A binder for this site on nitrogen regulatory protein P-II from Polynucleobacter had to cover a largely helical surface where acidic side chains lay among glutamines, an arginine and nonpolar residues. Such a mixture is chemically demanding, because nonpolar groups benefit from burial, whereas charges and amides need partners to replace the water they lose.

Target sequence: MEVKAVVRPNKLAALRTALLEVPGFPGMTVTKVEGCSAANRTEKVNIKDELTDYSAKIKIEMICNDEAAQVLMDRIVAICQTGQIGDGIVWCTEVPKAFFIAKSSL

Starting antibody Fv, with heavy (HC) and light (LC) chains: VH: QVQLVQSGAEVKKPGSSVKVSCKASGGSVSRSYIHWVRQAPGQGLEWIGRILFKSGSTNYNQKFKGRATITADKSTSTAYMELSSLRSEDTAVYYCARYIIGTPPSTLYWGQGTLVTVSS VL: QIQLTQSPSSLSASVGDRVTITCSASSSIHLLYWYQQKPGKAPKAWIYYASNLYSGVPSRFSGSGSGTDYTLTISSLQPEDFATYYCQQTDSYPYTFGGGTKVEIK

Computed backbone of the complex, before any changes:
Amino acid sequence: MEVKAVVRPNKLAALRTALLEVPGFPGMTVTKVEGCSAANRTEKVNIKDELTDYSAKIKIEMICNDEAAQVLMDRIVAICQTGQIGDGIVWCTEVPKAFFIAKSSL
Amino acid sequence: QVQLVQSGAEVKKPGSSVKVSCKASGGSVSRSYIHWVRQAPGQGLEWIGRILFKSGSTNYNQKFKGRATITADKSTSTAYMELSSLRSEDTAVYYCARYIIGTPPSTLYWGQGTLVTVSS
Amino acid sequence: QIQLTQSPSSLSASVGDRVTITCSASSSIHLLYWYQQKPGKAPKAWIYYASNLYSGVPSRFSGSGSGTDYTLTISSLQPEDFATYYCQQTDSYPYTFGGGTKVEIK
Repeated sequence: MEVKAVVRPNKLAALRTALLEVPGFPGMTVTKVEGCSAANRTEKVNIKDELTDYSAKIKIEMICNDEAAQVLMDRIVAICQTGQIGDGIVWCTEVPKAFFIAKSSL
Repeated sequence: QVQLVQSGAEVKKPGSSVKVSCKASGGSVSRSYIHWVRQAPGQGLEWIGRILFKSGSTNYNQKFKGRATITADKSTSTAYMELSSLRSEDTAVYYCARYIIGTPPSTLYWGQGTLVTVSS
Repeated sequence: QIQLTQSPSSLSASVGDRVTITCSASSSIHLLYWYQQKPGKAPKAWIYYASNLYSGVPSRFSGSGSGTDYTLTISSLQPEDFATYYCQQTDSYPYTFGGGTKVEIK
């Protein structure tokens, strides 16, 4: 299972601590990105405002087993959720095969 | 629409076994966890274990390990919980409950419950 | 295994009273749920992630807490609120429930 999320940068420290506690946490890749939420526009938006609506976000990616995936997704939502537009998104996809490069065992 | 339908009430003698069924419908059955929880009369909720349909992987509460067996039949979308060596204290309502991987929050959707009465 | 201790185990209250129920975890958790159960019925999902109301739950209910200490509050008790309330954690197996708090008519 691959778990991905795009979240607010100020949530990373708490998120890192909470995800490390999950049995089967595989490690994560963190990427700095920019995001734009569809619902964060004002009623009157000009072209200049649209071009400046991007905000800094972080993207995290993890490859894990099925048992860990749901706990990881739940923790991401629980920690990153504020109820406001721009909280981000979490999703998962099936991965048929994945192996740690360093060794064959976990 | 997620639905769980359990088998009917049973009366059993001490030392026998019971097998309760739970048929799942709606959503991705293959990515579903089926949990088993019981409630003795006037008591709280007690988690027995769970199975993932996709892999058949199980996890049991240590209290029931050796007496409880949880299985799943993918072709009928039905999970089963078998409890052996029944005692009077095993009298309870047995619930199945379901969640699907990739659907936060991990909300348990409960079946209607199955009353199992153990009496001589 | 993470133990959840609910307090009180039962209480008697009048319609209109403010009611507070506590749930204490034996170690820090992130994924706390509340369920309402009426006699002869399966538990109903009531609150997720400590503070989020499920659809159809009246706004007089609220949840709070983090780490080990959690509360469910009913701001003005109504006749339909007389039930047993359970907390649950889904951070790790075995999933565990609090002992329940029975709310009765005074």

All structures and binding effects described here, however plausible, were computed and not measured. Numbering is sequential along each chain, and residues without an HC or LC label belong to the target. At the start, the HC loops CDR-H2 and CDR-H3 lay mainly along the helical stretch from Asp66 to Val77, while the LC loops gathered around Asp74, Arg75 and their neighbours. Each candidate was made from, and compared with, the best design so far, called the reference.

## Candidate 1: HC Pro104 to Leu

HC Pro104, in CDR-H3, rested against Met73 and Val77. With leucine there, the variant was predicted to bind more strongly than the reference, and the mutation was carried forward. Leucine lay against Met73 and Asp74. Elsewhere, HC Tyr33 met Glu67 and the HC Thr103 backbone hydrogen-bonded to Gln70, while HC Lys54 lost Glu94, HC Ser57 lost Glu67 and LC His30 lost Ile79. A larger nonpolar side chain on a less constrained backbone may have seated the loop better.

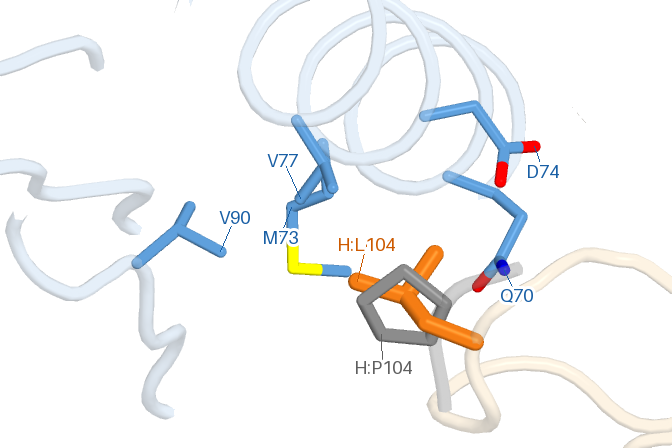
HC Pro104 (gray) to Leu (orange), with target Gln70, Met73, Asp74, Val77 and Val90 in blue. These views use one predicted model apiece and draw its polar contacts as dashes; only those that persist from model to model count as bonds in the text.

## Candidate 2: LC Leu31 to Asn

LC Leu31, in CDR-L1, lay against Asp74 and Arg75. The main predicted effect of asparagine was a greatly weakened interaction. The variant could not be placed reliably on the target, so its contacts were unknown. A polar amide was perhaps a poor cover for the aliphatic parts of those charged residues.

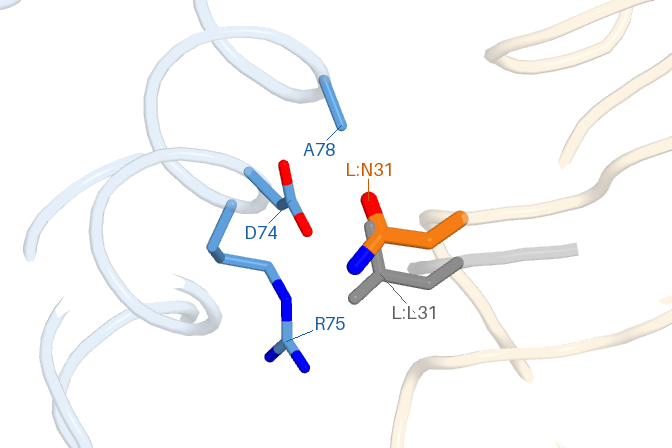
LC Leu31 to Asn, with target Asp74, Arg75 and Ala78.

## Candidate 3: HC Tyr33 to Thr

HC Tyr33, in CDR-H1, touched Glu67. Modelling suggested that threonine left affinity higher than before, and this candidate became the reference. Threonine made no consistent target contact, but HC Leu52 now reached Glu67. Removing the bulky ring may have let neighbouring residues settle against the helix.

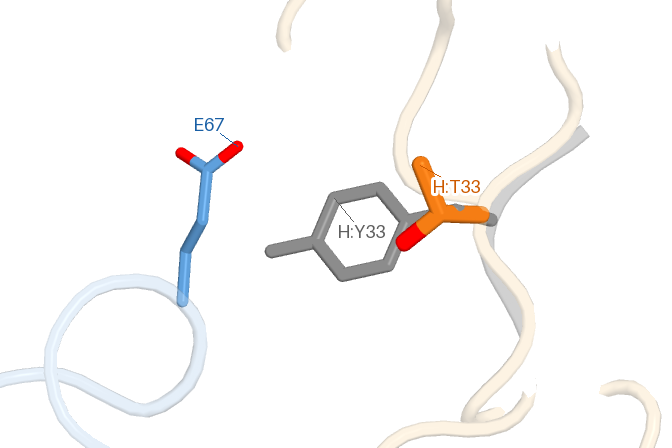
HC Tyr33 to Thr, with target Glu67.

## Candidate 4: LC Tyr33 to His

LC Tyr33, in CDR-L1, only grazed Asp74. The prediction for histidine was a severe impairment. Histidine held no steady contact, and hydrogen bonds from the HC Ser106 backbone to Asp74 and from LC Tyr93 to Glu67 disappeared. The tyrosine probably mattered as a support for adjacent loops.

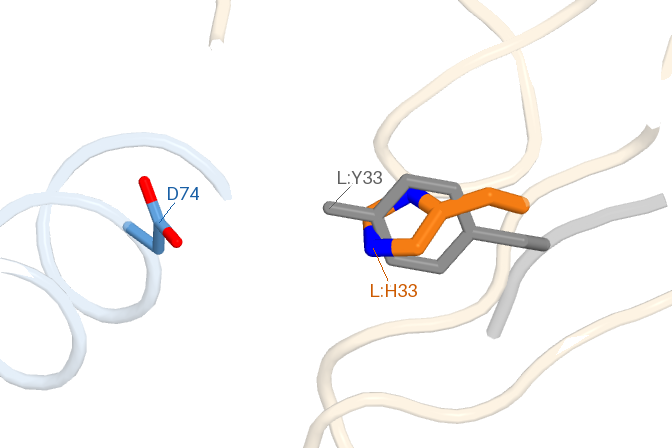
LC Tyr33 to His, with target Asp74.

## Candidate 5: LC Asn52 to Ser

LC Asn52, in CDR-L2, hydrogen-bonded to Gln81 in a target loop. The serine variant was expected to bind more loosely than the reference. Serine merely brushed Gln81, its shorter side chain apparently unable to span the gap.

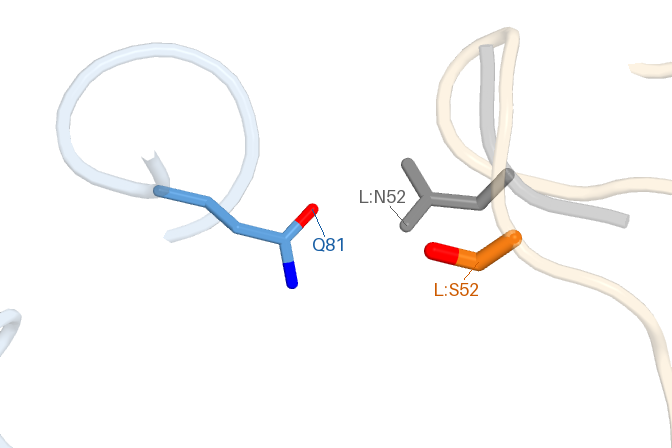
LC Asn52 to Ser, with target Gln81.

## Candidate 6: LC His30 to Asn

In the reference, LC His30 of CDR-L1 leaned on Ala18. Predicted binding deteriorated after mutation to asparagine. The new side chain touched Ile79 instead, suggesting that the broader imidazole ring covered this part of the site better.

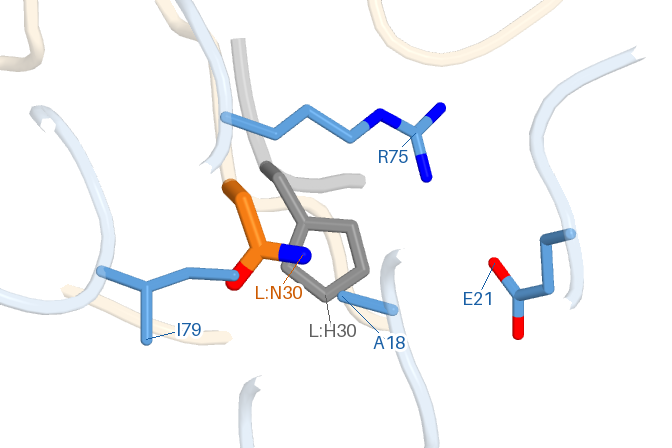
LC His30 to Asn, with target Ala18, Glu21, Arg75 and Ile79.

## Candidate 7: LC Leu31 to Arg

Arginine replaced LC Leu31 over Asp74 and Arg75. The variant was computed to bind far less strongly than the reference, and no dependable binding geometry emerged. Although arginine could in principle pair with Asp74, its length and its charge beside Arg75 may have outweighed that opportunity.

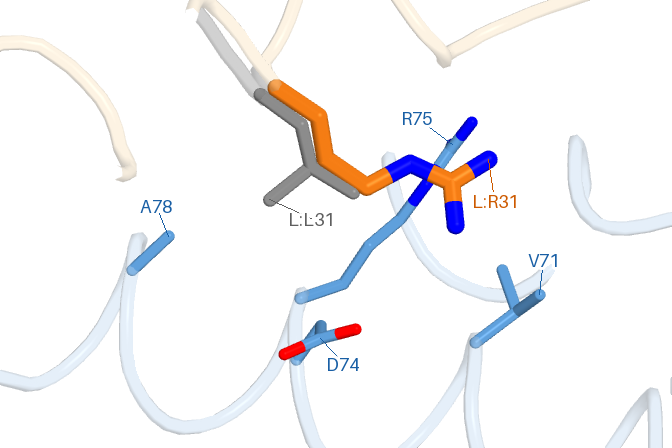
LC Leu31 to Arg, laid onto the earlier design's pose, with target Val71, Asp74, Arg75 and Ala78.

## Candidate 8: HC Ser106 to Arg

HC Ser106, in CDR-H3, hydrogen-bonded to Gln70 and Asp74 and also held Asp74 through its backbone. Arginine was predicted to weaken the interaction sharply. It lay against Asp74 and formed a salt bridge with it, and HC Tyr99 gained contact with Gln70, but the serine's hydrogen bonds were gone. An ion pair seemed a poor exchange for that compact network.

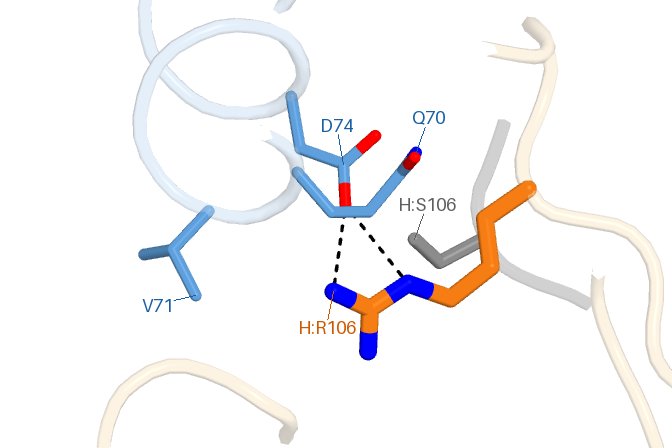
HC Ser106 to Arg, with target Gln70, Val71 and Asp74.

## Candidate 9: HC Leu104 to Phe

HC Leu104 contacted Met73 and Asp74. The calculations put affinity far lower with phenylalanine. The ring rested on Val77 instead, and the HC Ser106 backbone lost its bond to Asp74. Hydrophobicity alone appeared insufficient, possibly because the rigid ring displaced the loop.

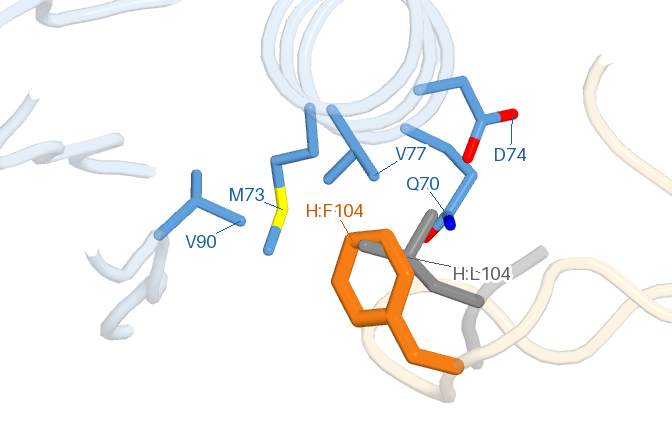
HC Leu104 to Phe, with target Gln70, Met73, Asp74, Val77 and Val90.

## Candidate 10: HC Leu104 to Lys

The same HC leucine, seated on Met73 and Asp74, was changed to lysine. A large impairment was predicted. Lysine found no stable partner, and the links from HC Arg31 to Glu94, the HC Ser106 backbone to Asp74 and LC Tyr93 to Glu67 were lost. The cost of burying a charge near Met73 may have unsettled the wider interface.

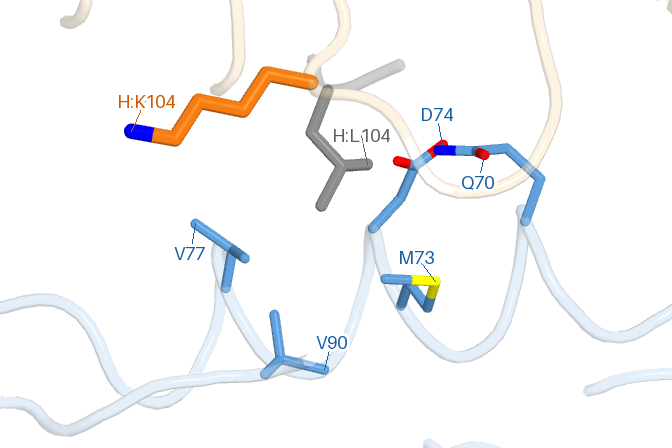
HC Leu104 to Lys, with target Gln70, Met73, Asp74, Val77 and Val90.

## Candidate 11: LC Asn52 to Asp

LC Asn52, the hydrogen-bond partner of Gln81, was exchanged for the similarly shaped aspartate. Modelled binding was looser than that of the reference. The bond to Gln81 persisted, so the contacts did not explain the result, although added negative charge may have been unfavourable near an acidic surface.

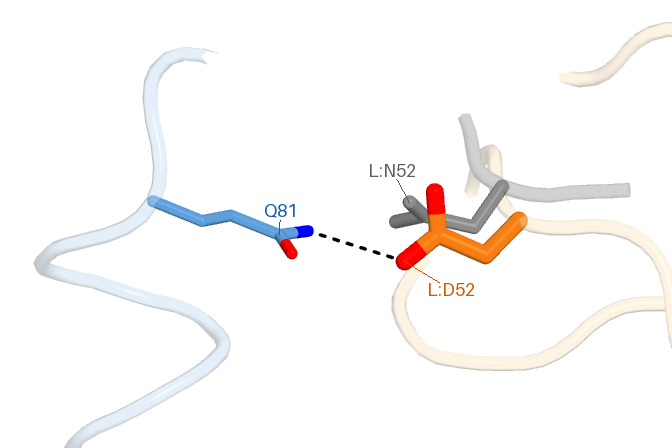
LC Asn52 to Asp, with target Gln81.

## Candidate 12: HC Ser106 to Gly

Glycine removed the hydroxyl through which HC Ser106 engaged Gln70 and Asp74. Computed binding declined. The backbone bond to Asp74 survived, but the side-chain bonds vanished, as did the bond from LC Tyr93 to Glu67. The loss was milder than with arginine, consistent with a position that benefited from both small size and a hydroxyl.

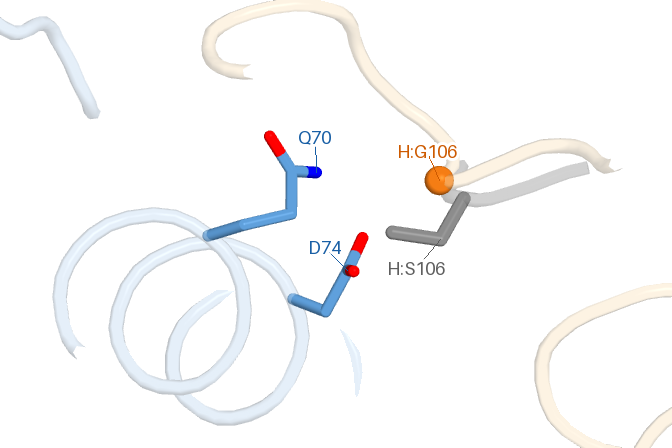
HC Ser106 to Gly, with target Gln70 and Asp74.

## Candidate 13: HC Tyr99 to Met

HC Tyr99, in CDR-H3, had touched Gln70 in the starting design but had no consistent target contact in the reference. The methionine variant was predicted to bind more strongly and became the new reference. Methionine settled against Gln70, probably because its flexible chain fitted the space more readily than an aromatic ring.

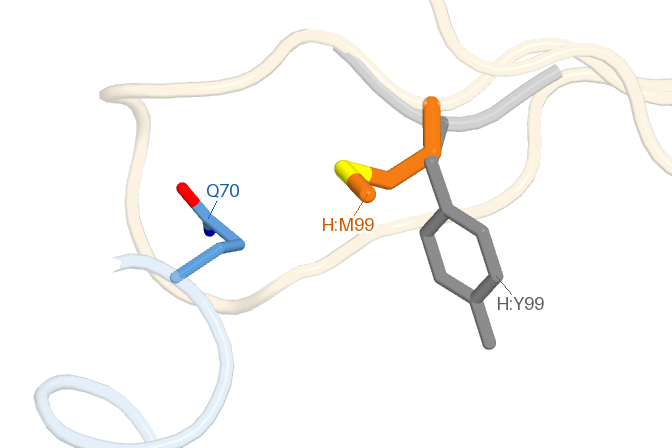
HC Tyr99 to Met, with target Gln70.

## Candidate 14: HC Pro105 to Glu

HC Pro105, in CDR-H3, made only glancing contact with Asp74. Glutamate greatly weakened the modelled interaction, and the variant's position on the target was uncertain. Repulsion from Asp74 and loss of the proline's backbone constraint were both plausible causes, which this candidate could not separate.

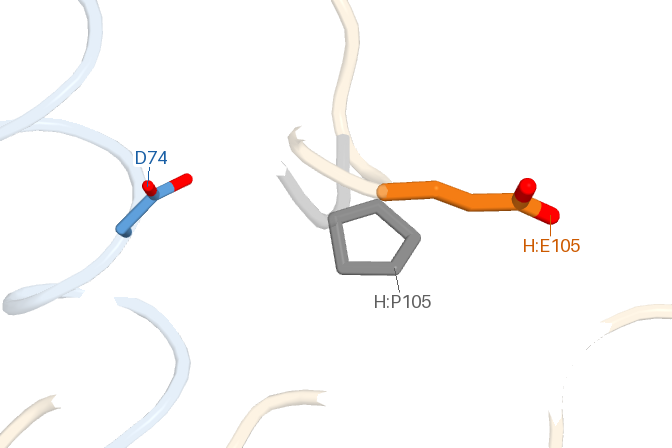
HC Pro105 to Glu, with target Asp74.

## Candidate 15: LC Leu31 to Val

LC Leu31, against Asp74 and Arg75, was shortened to valine. Modelling suggested that affinity stayed about where it was, and leucine was retained. Valine kept the same contacts, and LC Tyr49 gained a backbone hydrogen bond to Gln81. Taken with the asparagine and arginine variants, this implied that nonpolar character mattered more than exact length.

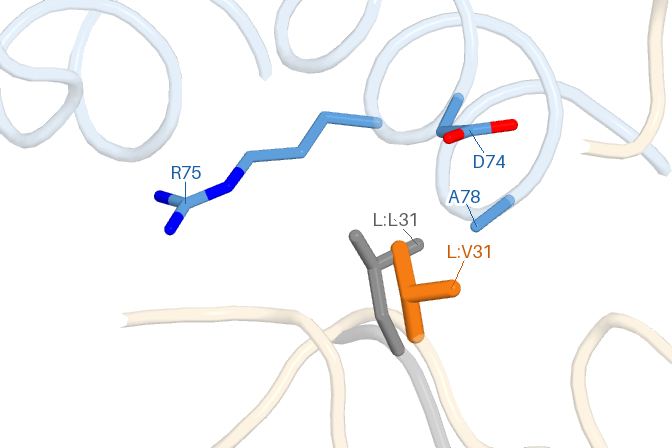
LC Leu31 to Val, with target Asp74, Arg75 and Ala78.

## Candidate 16: LC Tyr49 to Asn

LC Tyr49, in CDR-L2, hydrogen-bonded to Asp74 and lay across Asp74, Val77 and Ala78. For asparagine, the computed outcome was a major impairment. It scarcely reached those residues, and HC Leu104 and the HC Ser106 backbone both lost their hold on Asp74. The tyrosine probably covered the helix while also bracing CDR-H3.

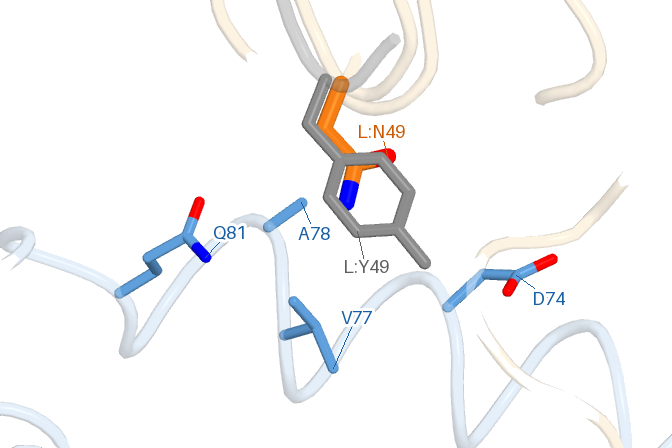
LC Tyr49 to Asn, with target Asp74, Val77, Ala78 and Gln81.

## Candidate 17: HC Lys54 to Arg

HC Lys54, in CDR-H2, formed a salt bridge with Asp66. Predicted binding remained comparable after mutation to arginine, and lysine was retained. Arginine paired with Glu94 as well as Asp66. The added ion pair may have contributed little because water competes well for such charges.

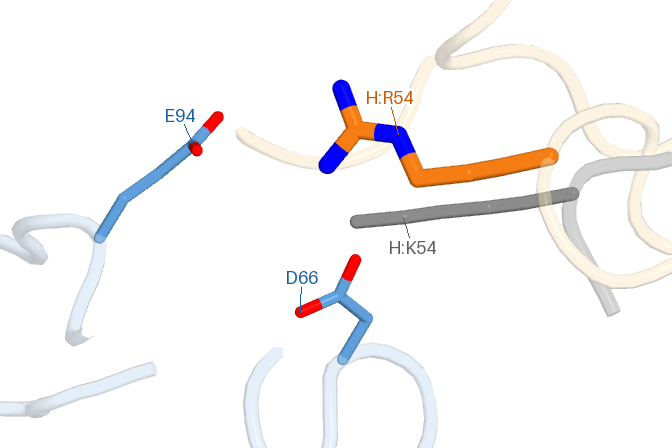
HC Lys54 to Arg, with target Asp66 and Glu94.

## Final design and target preferences

The best design was candidate 13, which combined HC Pro104 to Leu, HC Tyr33 to Thr and HC Tyr99 to Met. It was predicted to bind far better than the starting Fv, with moderate confidence in the modelled interface.

Final sequence: VH: QVQLVQSGAEVKKPGSSVKVSCKASGGSVSRSTIHWVRQAPGQGLEWIGRILFKSGSTNYNQKFKGRATITADKSTSTAYMELSSLRSEDTAVYYCARMIIGTLPSTLYWGQGTLVTVSS VL: QIQLTQSPSSLSASVGDRVTITCSASSSIHLLYWYQQKPGKAPKAWIYYASNLYSGVPSRFSGSGSGTDYTLTISSLQPEDFATYYCQQTDSYPYTFGGGTKVEIK

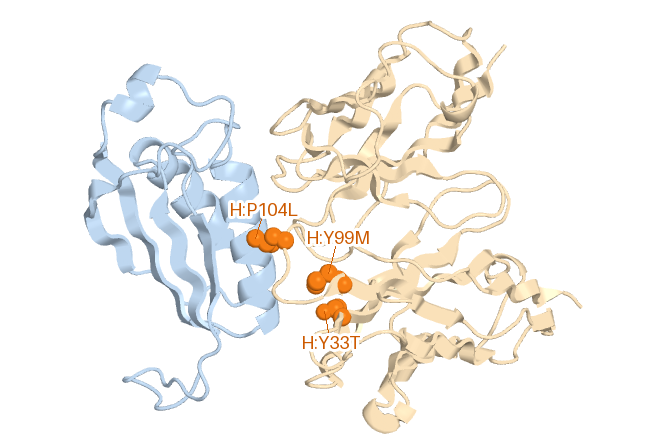
The final complex, with the target in pale blue, the binder in pale orange and side chains that differ from the start as orange spheres.

The predictions favoured an interface centred on Gln70 and Asp74, with hydrogen bonds surrounded by close-fitting nonpolar groups. That meant a small hydroxyl at HC 106, tyrosine at LC 49, leucine at HC 104, flexible methionine at HC 99, and leucine or valine at LC 31. Further out, they favoured a neutral amide at LC 52 and histidine at LC 30, while threonine suited HC 33 better than tyrosine. Salt bridges from HC Arg50 to Glu67, HC Lys54 to Asp66 and LC Asp91 to Arg75 completed the interface, although of these only HC 54 was varied, and it accepted either lysine or arginine.

The predictions disfavoured the charges tried around Asp74, even positive ones, as well as an aromatic ring at HC 104 and a polar amide at LC 31. They also favoured keeping LC Tyr33 and HC Pro105, which made little direct contact with the target but may have held the binding loops in place.